Q: The target is dual specificity protein phosphatase 23 from Multicrustacea: MAAQPYNFSWMVPGEICACARPDRRAHAQFLRDAGVRYVVCLSDDLPPAPYPDLHIQTIPVEEFEPPTLDQIHEFIGICELARARQVAVCVHCRMGRGRTGVMLACYLIRYQGQVPQQAISNVRFKRPYSIETWEQEFVVKDYYDHWTKVRTV

The starting minibinder is: VSPDRGTREGRVYWRIYRALKRAEYRKLQAEAIKRGENISEEASFRAVARIRREALRLAREELA

Modelled complex:
Amino acid sequence: MAAQPYNFSWMVPGEICACARPDRRAHAQFLRDAGVRYVVCLSDDLPPAPYPDLHIQTIPVEEFEPPTLDQIHEFIGICELARARQVAVCVHCRMGRGRTGVMLACYLIRYQGQVPQQAISNVRFKRPYSIETWEQEFVVKDYYDHWTKVRTV
Amino acid sequence: VSPDRGTREGRVYWRIYRALKRAEYRKLQAEAIKRGENISEEASFRAVARIRREALRLAREELA
Repeated sequence: MAAQPYNFSWMVPGEICACARPDRRAHAQFLRDAGVRYVVCLSDDLPPAPYPDLHIQTIPVEEFEPPTLDQIHEFIGICELARARQVAVCVHCRMGRGRTGVMLACYLIRYQGQVPQQAISNVRFKRPYSIETWEQEFVVKDYYDHWTKVRTV
Repeated sequence: VSPDRGTREGRVYWRIYRALKRAEYRKLQAEAIKRGENISEEASFRAVARIRREALRLAREELA
């Protein structure tokens, strides 16, 4: 009936989870039953099929590349909508590691007040092999620097 | 240093660069997982440098 997507975990329970591409209807059912209402697809592949009461949005990022700051801000904007509605977000790419890990780290920076080194370590602890390239690590630091400037002005 | 994406040369270069990087990084990640490790920053820097040089070479050949 419902089935957990591959590499599924909560980064922050009830707020944000991650997985590999949820390509079965049973995966979408599991996510909805878990309280997810927003699904952010980071791959440039065919997005997951529509499912009732899931808002699926694609922010295409090339595998082993960092998202841009604009793409991170787009992702955070979706997270703000979900938080205002008190529903959860699922973010995924192909395997739920590199691109997904960057967005999770940026979430921890934005909403849990973490610094980049802390956020990256927490994501990797919870989701082994996350944040695959130095460019991906760098953009997390770049997001933090940008966010702290906006916050202090 | 990186070719401008708005030029014909830049578009060819970046297409080749992405293909090479995807192939190399899938290999690097597979090896890192076998060792229970993340891809090291140094390995990542070296790979990007090699990929950039090869992408320039192949782009020049394609455009010649």

A: All structures and outcomes here are computed predictions, and real binding may differ.

Q: Binder Y25, in helix 1, rests against target F64 and T133. Is Y25R a predicted gain, loss or neutral for binding?

A: A large loss. No reliable pose emerges, so new contacts are unknown. A charged, flexible arginine is probably a poor substitute for a ring beside F64.

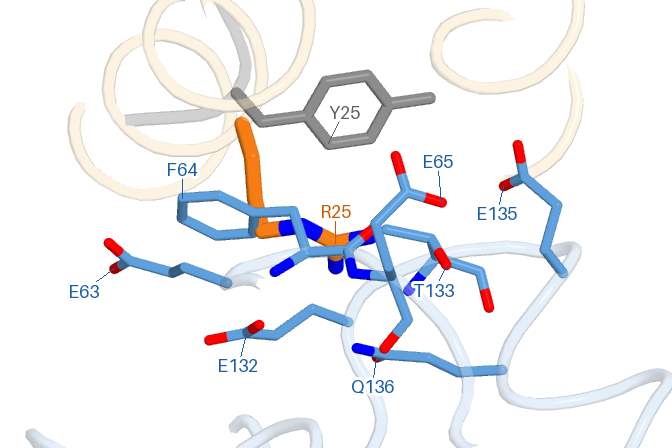
Y25R overlaid on the parent's pose near target F64 and T133, with the old side chain gray, the new one orange and target residues blue. Dashes in these pictures mark polar contacts in a single prediction; the discussion ignores those that don't recur across predictions.

Q: Binder K21, in helix 1, lies against target E65 and forms salt bridges with E65 and E135. Is K21I a predicted upgrade or downgrade?

A: A steep downgrade. The binder's placement becomes uncertain. Isoleucine cannot pair with either glutamate, which suggests the positive charge matters.

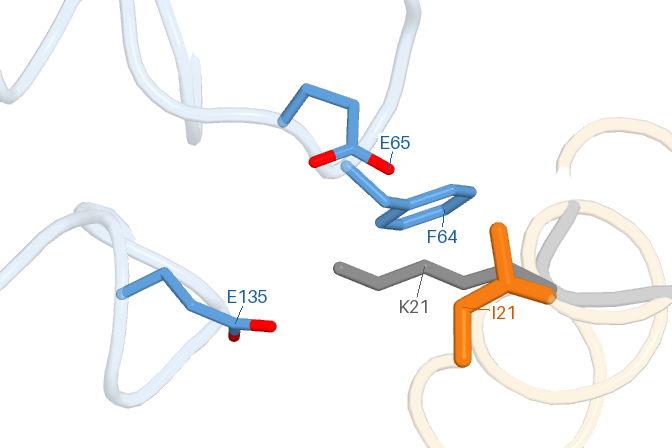
K21I overlaid on the parent's pose near target F64, E65 and E135.

Q: Would Y25F, at the binder ring touching target F64 and T133, disrupt binding?

A: No, predicted binding improves greatly. Phenylalanine keeps both contacts and lacks only the hydroxyl, a polar group that may be costly to bury here. Y25F enters the parent sequence.

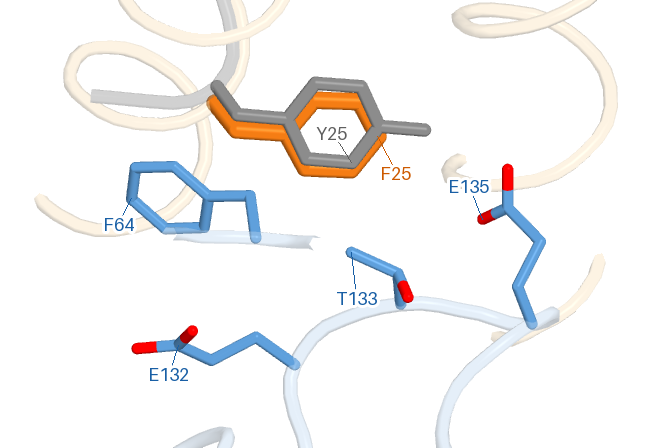
Y25F near target F64, E132, T133 and E135.

Q: Binder E41, in helix 2, only grazes target W134. Does E41K gain or lose affinity compared with the parent sequence?

A: It gains predicted affinity. K41 settles against W134, though binder S44 stops packing there. Lysine's long chain and positive charge plausibly suit the tryptophan ring better than an acid does. E41K is carried forward too.

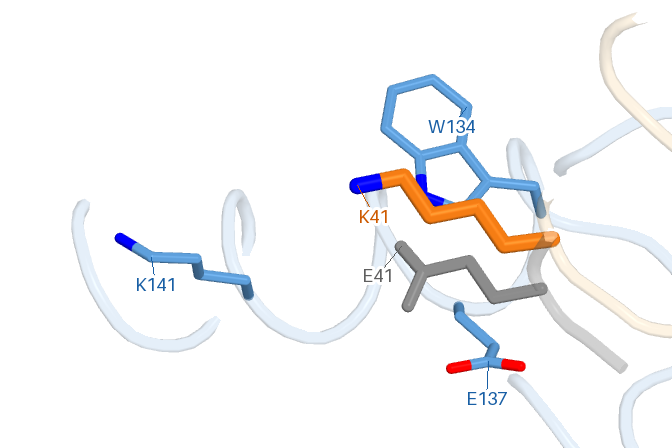
E41K near target W134, E137 and K141.

Q: Binder R26, in helix 1, forms a salt bridge with target E63 and touches F64, but sits near the positive R94. Is R26E a gain, a loss or neutral?

A: Roughly neutral in the prediction. E26 still touches F64 and now pairs with R94, while facing the negative E63. Either charge seems to bring one attraction and one repulsion. R26 stays.

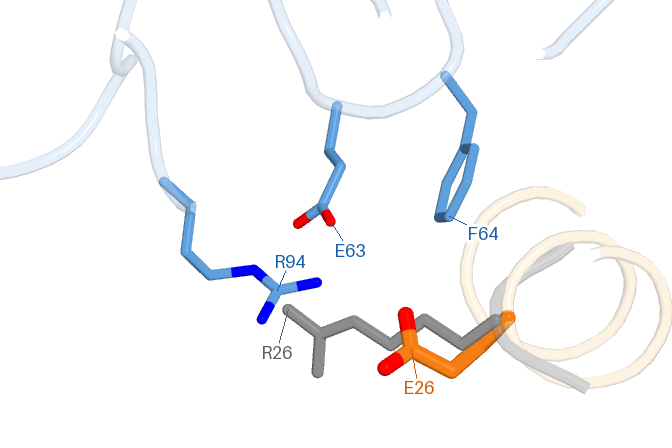
R26E near target E63, F64 and R94.

Q: Binder I33, in helix 1, leans on target Y129. Is I33K an upgrade or a downgrade?

A: A large predicted downgrade. K33 still meets Y129 but brings positive charge close to target R97, and repulsion may unsettle the interface. Binder Q29 loses hydrogen bonds to target E132 and the Y129 backbone, and binder S44 loses its bond to the W134 backbone.

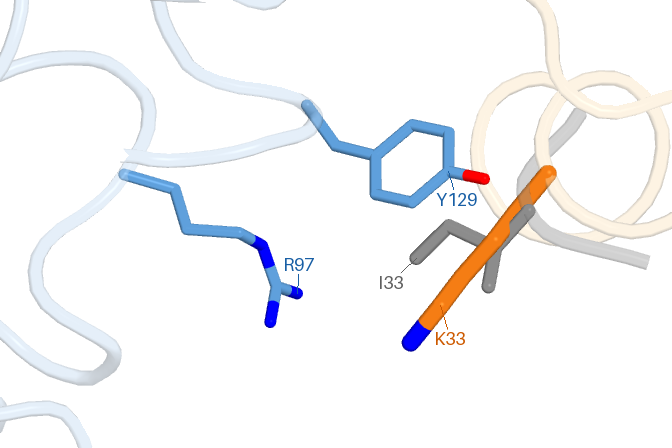
I33K near target R97 and Y129.

Q: Binder N38, in the loop between the helices, contacts target R124. Would N38K disrupt binding?

A: Yes, predicted binding suffers badly. K38 forms a salt bridge with target E137 but lies against the like-charged R124. Binder R26 and Q29 pick up packing, while Q29 and S44 lose their hydrogen bonds to the target backbone. The additions apparently cannot offset the repulsion and lost bonds.

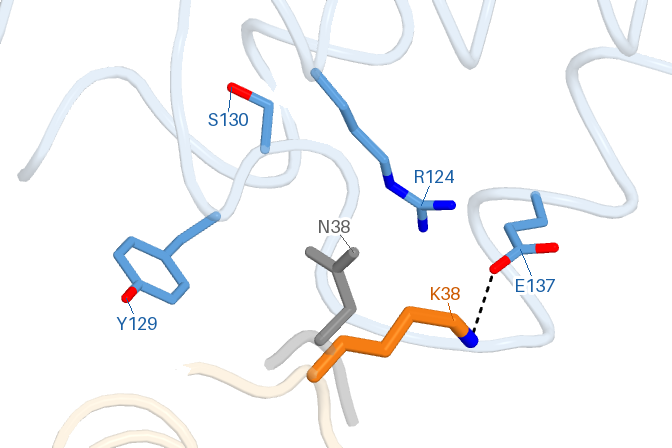
N38K near target R124, Y129, S130 and E137.

Q: Binder F25 sits against target F64 and T133. Does F25H gain or lose affinity?

A: It loses much of its predicted affinity, and no dependable pose is found. Histidine is aromatic but smaller and more polar, so a ring alone seems insufficient.

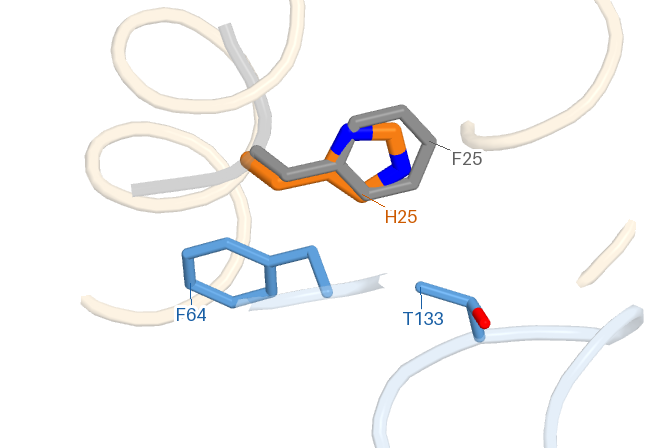
F25H near target F64 and T133.

Q: Binder K41 lies along target W134. How would you label K41Y: gain, loss or neutral?

A: A predicted loss. Tyrosine also touches W134, so the contacts do not explain the drop. Lysine's charge or flexibility may be what helps, and K41 stays.

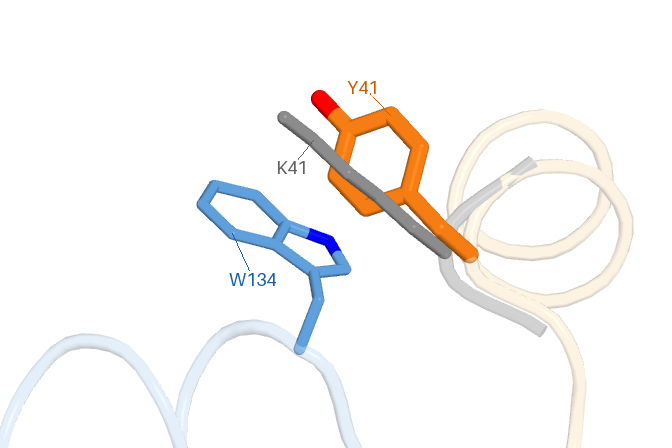
K41Y beside target W134.

Q: Binder E37, in the loop, just brushes target Y129. Is E37H an upgrade or a downgrade?

A: Neither; the prediction is a sideways move. Histidine makes equally little contact, so this position probably contributes little. The parent sequence keeps E37.

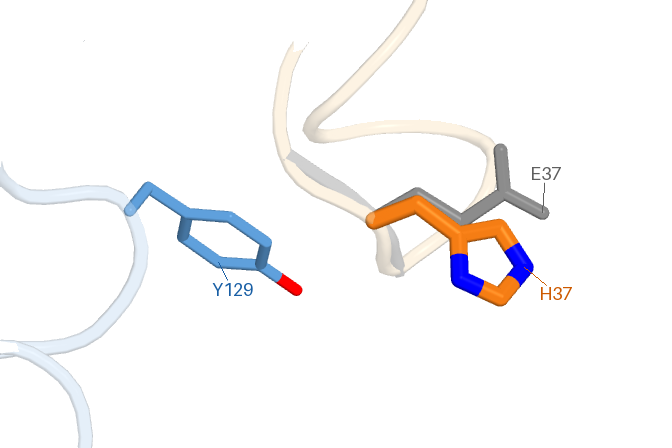
E37H beside target Y129.

Q: Would N38P, replacing the binder asparagine that touches target R124, disrupt binding?

A: Yes, the modelled disruption is severe. Proline still touches R124, but binder S44 loses its hydrogen bond to the W134 backbone. Proline may constrain the loop and shift helix 2. With lysine also faring badly, asparagine's small, neutral, polar character looks valuable.

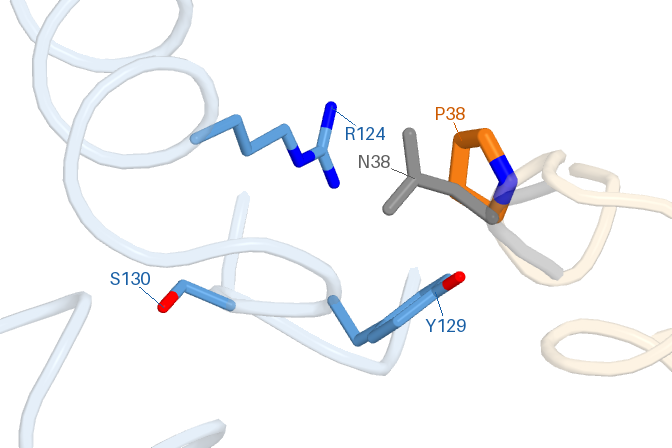
N38P near target R124, Y129 and S130.

Q: Binder Q29, in helix 1, lies against target E132 and hydrogen-bonds to it and to the Y129 backbone. Does Q29R gain or lose affinity?

A: It loses predicted affinity. Arginine forms salt bridges with target E63 and E132 and touches F64, but gives up the backbone bond and approaches the positive R94 and R97. A neutral amide probably suits these mixed charges better.

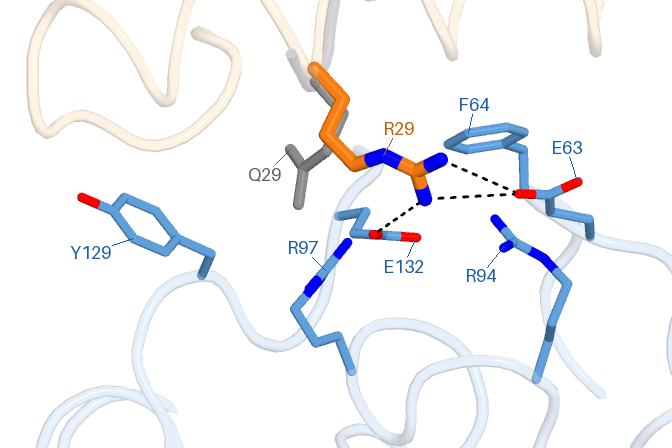
Q29R near target E63, F64, R94, R97, Y129 and E132.

Q: F25Y returns a hydroxyl to the binder ring against target F64 and T133, now with K41 present. Gain, loss or neutral?

A: A predicted loss. Both contacts persist, but binder S44's hydrogen bond to the W134 backbone disappears. Phenylalanine outperforms tyrosine, histidine and arginine here, consistent with a preference for a nonpolar ring.

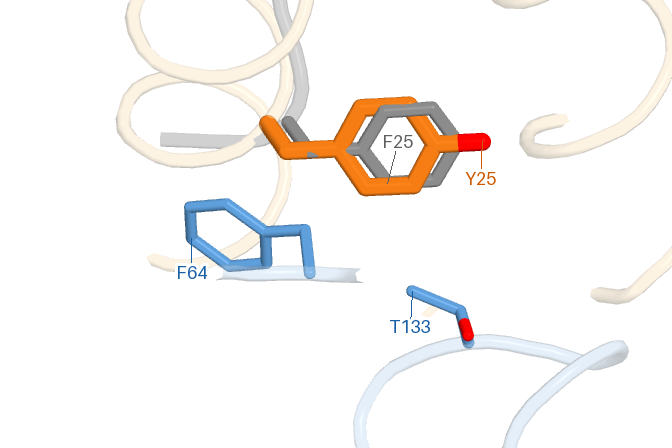
F25Y near target F64 and T133.

Q: Binder I39, in the loop, makes marginal contact with target E132. Is I39K an upgrade or a downgrade?

A: A major predicted downgrade. K39 packs against E132, and binder R26 against target E63, but K41's packing and S44's hydrogen bond at target W134 both vanish. The isoleucine may help hold the binder's loop and helix 2 in place.

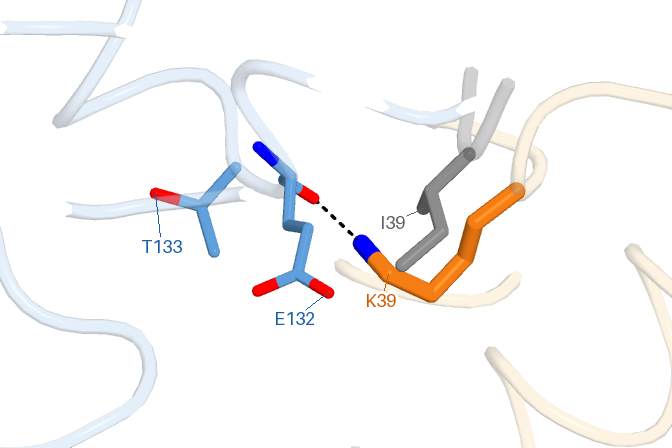
I39K near target E132 and T133.

Q: Binder V48, in helix 2, hardly reaches target E135. Would V48N disrupt binding?

A: Yes, strongly, in the prediction. N48 hydrogen-bonds to E135, while binder K21 loses its salt bridge there and comes to touch target F64. Binder S44's bond to W134 also goes. Asparagine may compete with K21, and it generally supports helices poorly.

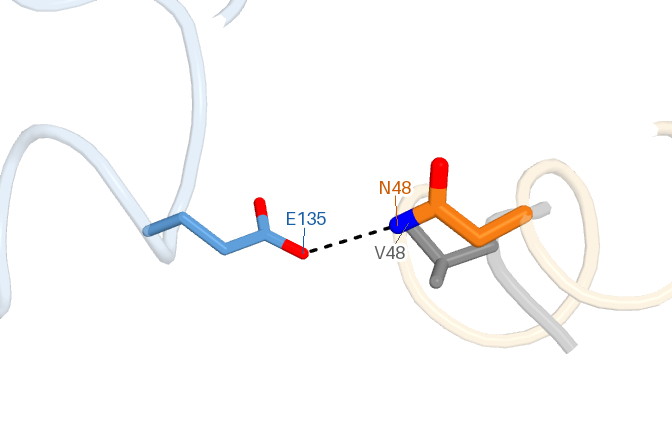
V48N beside target E135.

Q: Binder F45, in helix 2, touches target W134 in the starting design but has no consistent contact in the parent sequence. Does F45V gain or lose affinity?

A: It gains predicted affinity. V45 nestles against W134, and binder S44 regains its packing there. The smaller side chain probably lets the helix sit more snugly. F45V joins the parent sequence.

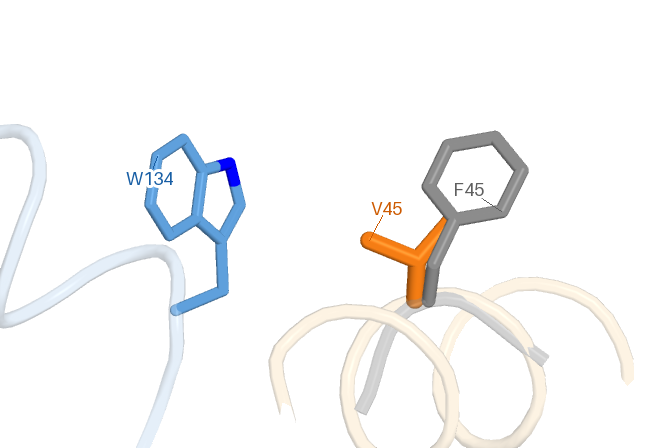
F45V beside target W134.

Q: Binder Q29 hydrogen-bonds to target E132 and the Y129 backbone. Is Q29N a gain, a loss or neutral?

A: A large predicted loss. The binder adopts a different pose, with N29 bonding to the backbone of target T58. One carbon shorter, asparagine may be unable to reach glutamine's partners. Q29 stays.

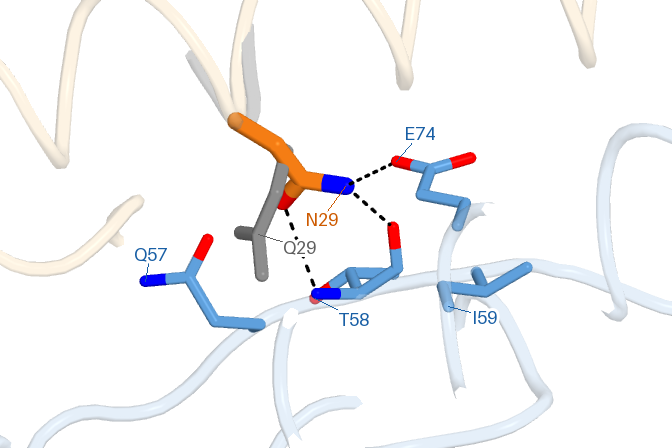
Q29N near target Q57, T58, I59 and E74, with the parent overlaid on the variant's pose.

Q: Which design is best overall?

A: The one combining Y25F, E41K and F45V, which has a confidently modelled interface and is predicted to bind far better than the start: VSPDRGTREGRVYWRIYRALKRAEFRKLQAEAIKRGENISKEASVRAVARIRREALRLAREELA

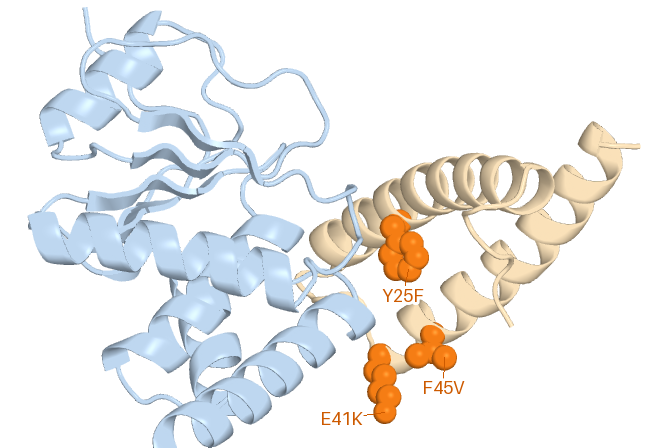
The final complex, with the target pale blue, the binder pale orange and side chains that differ from the start as orange spheres.

Q: What does this target want from a binder?

A: On helix 1, the predictions favor a nonpolar ring at 25 against target F64 and T133, a positive side chain at 21 for E65 and E135, glutamine at 29 for E132 and the Y129 backbone, and a hydrophobic residue at 33 against Y129. Binder R18 and R22 pair with the acidic E62, and R22 also with E63, though neither is varied. Position 26 tolerates either charge, and 37 accepts histidine.

In the loop they favor keeping N38 and I39. Around target W134, they favor lysine at 41, a compact valine at 45 and an intact hydrogen bond from S44 to the target backbone, which many weaker designs lose.

They disfavor polar groups at 25, added positive charge near target R97 or R124, proline at 38 and asparagine at 29 or 48. A new salt bridge or hydrogen bond is not expected to help when it displaces established contacts.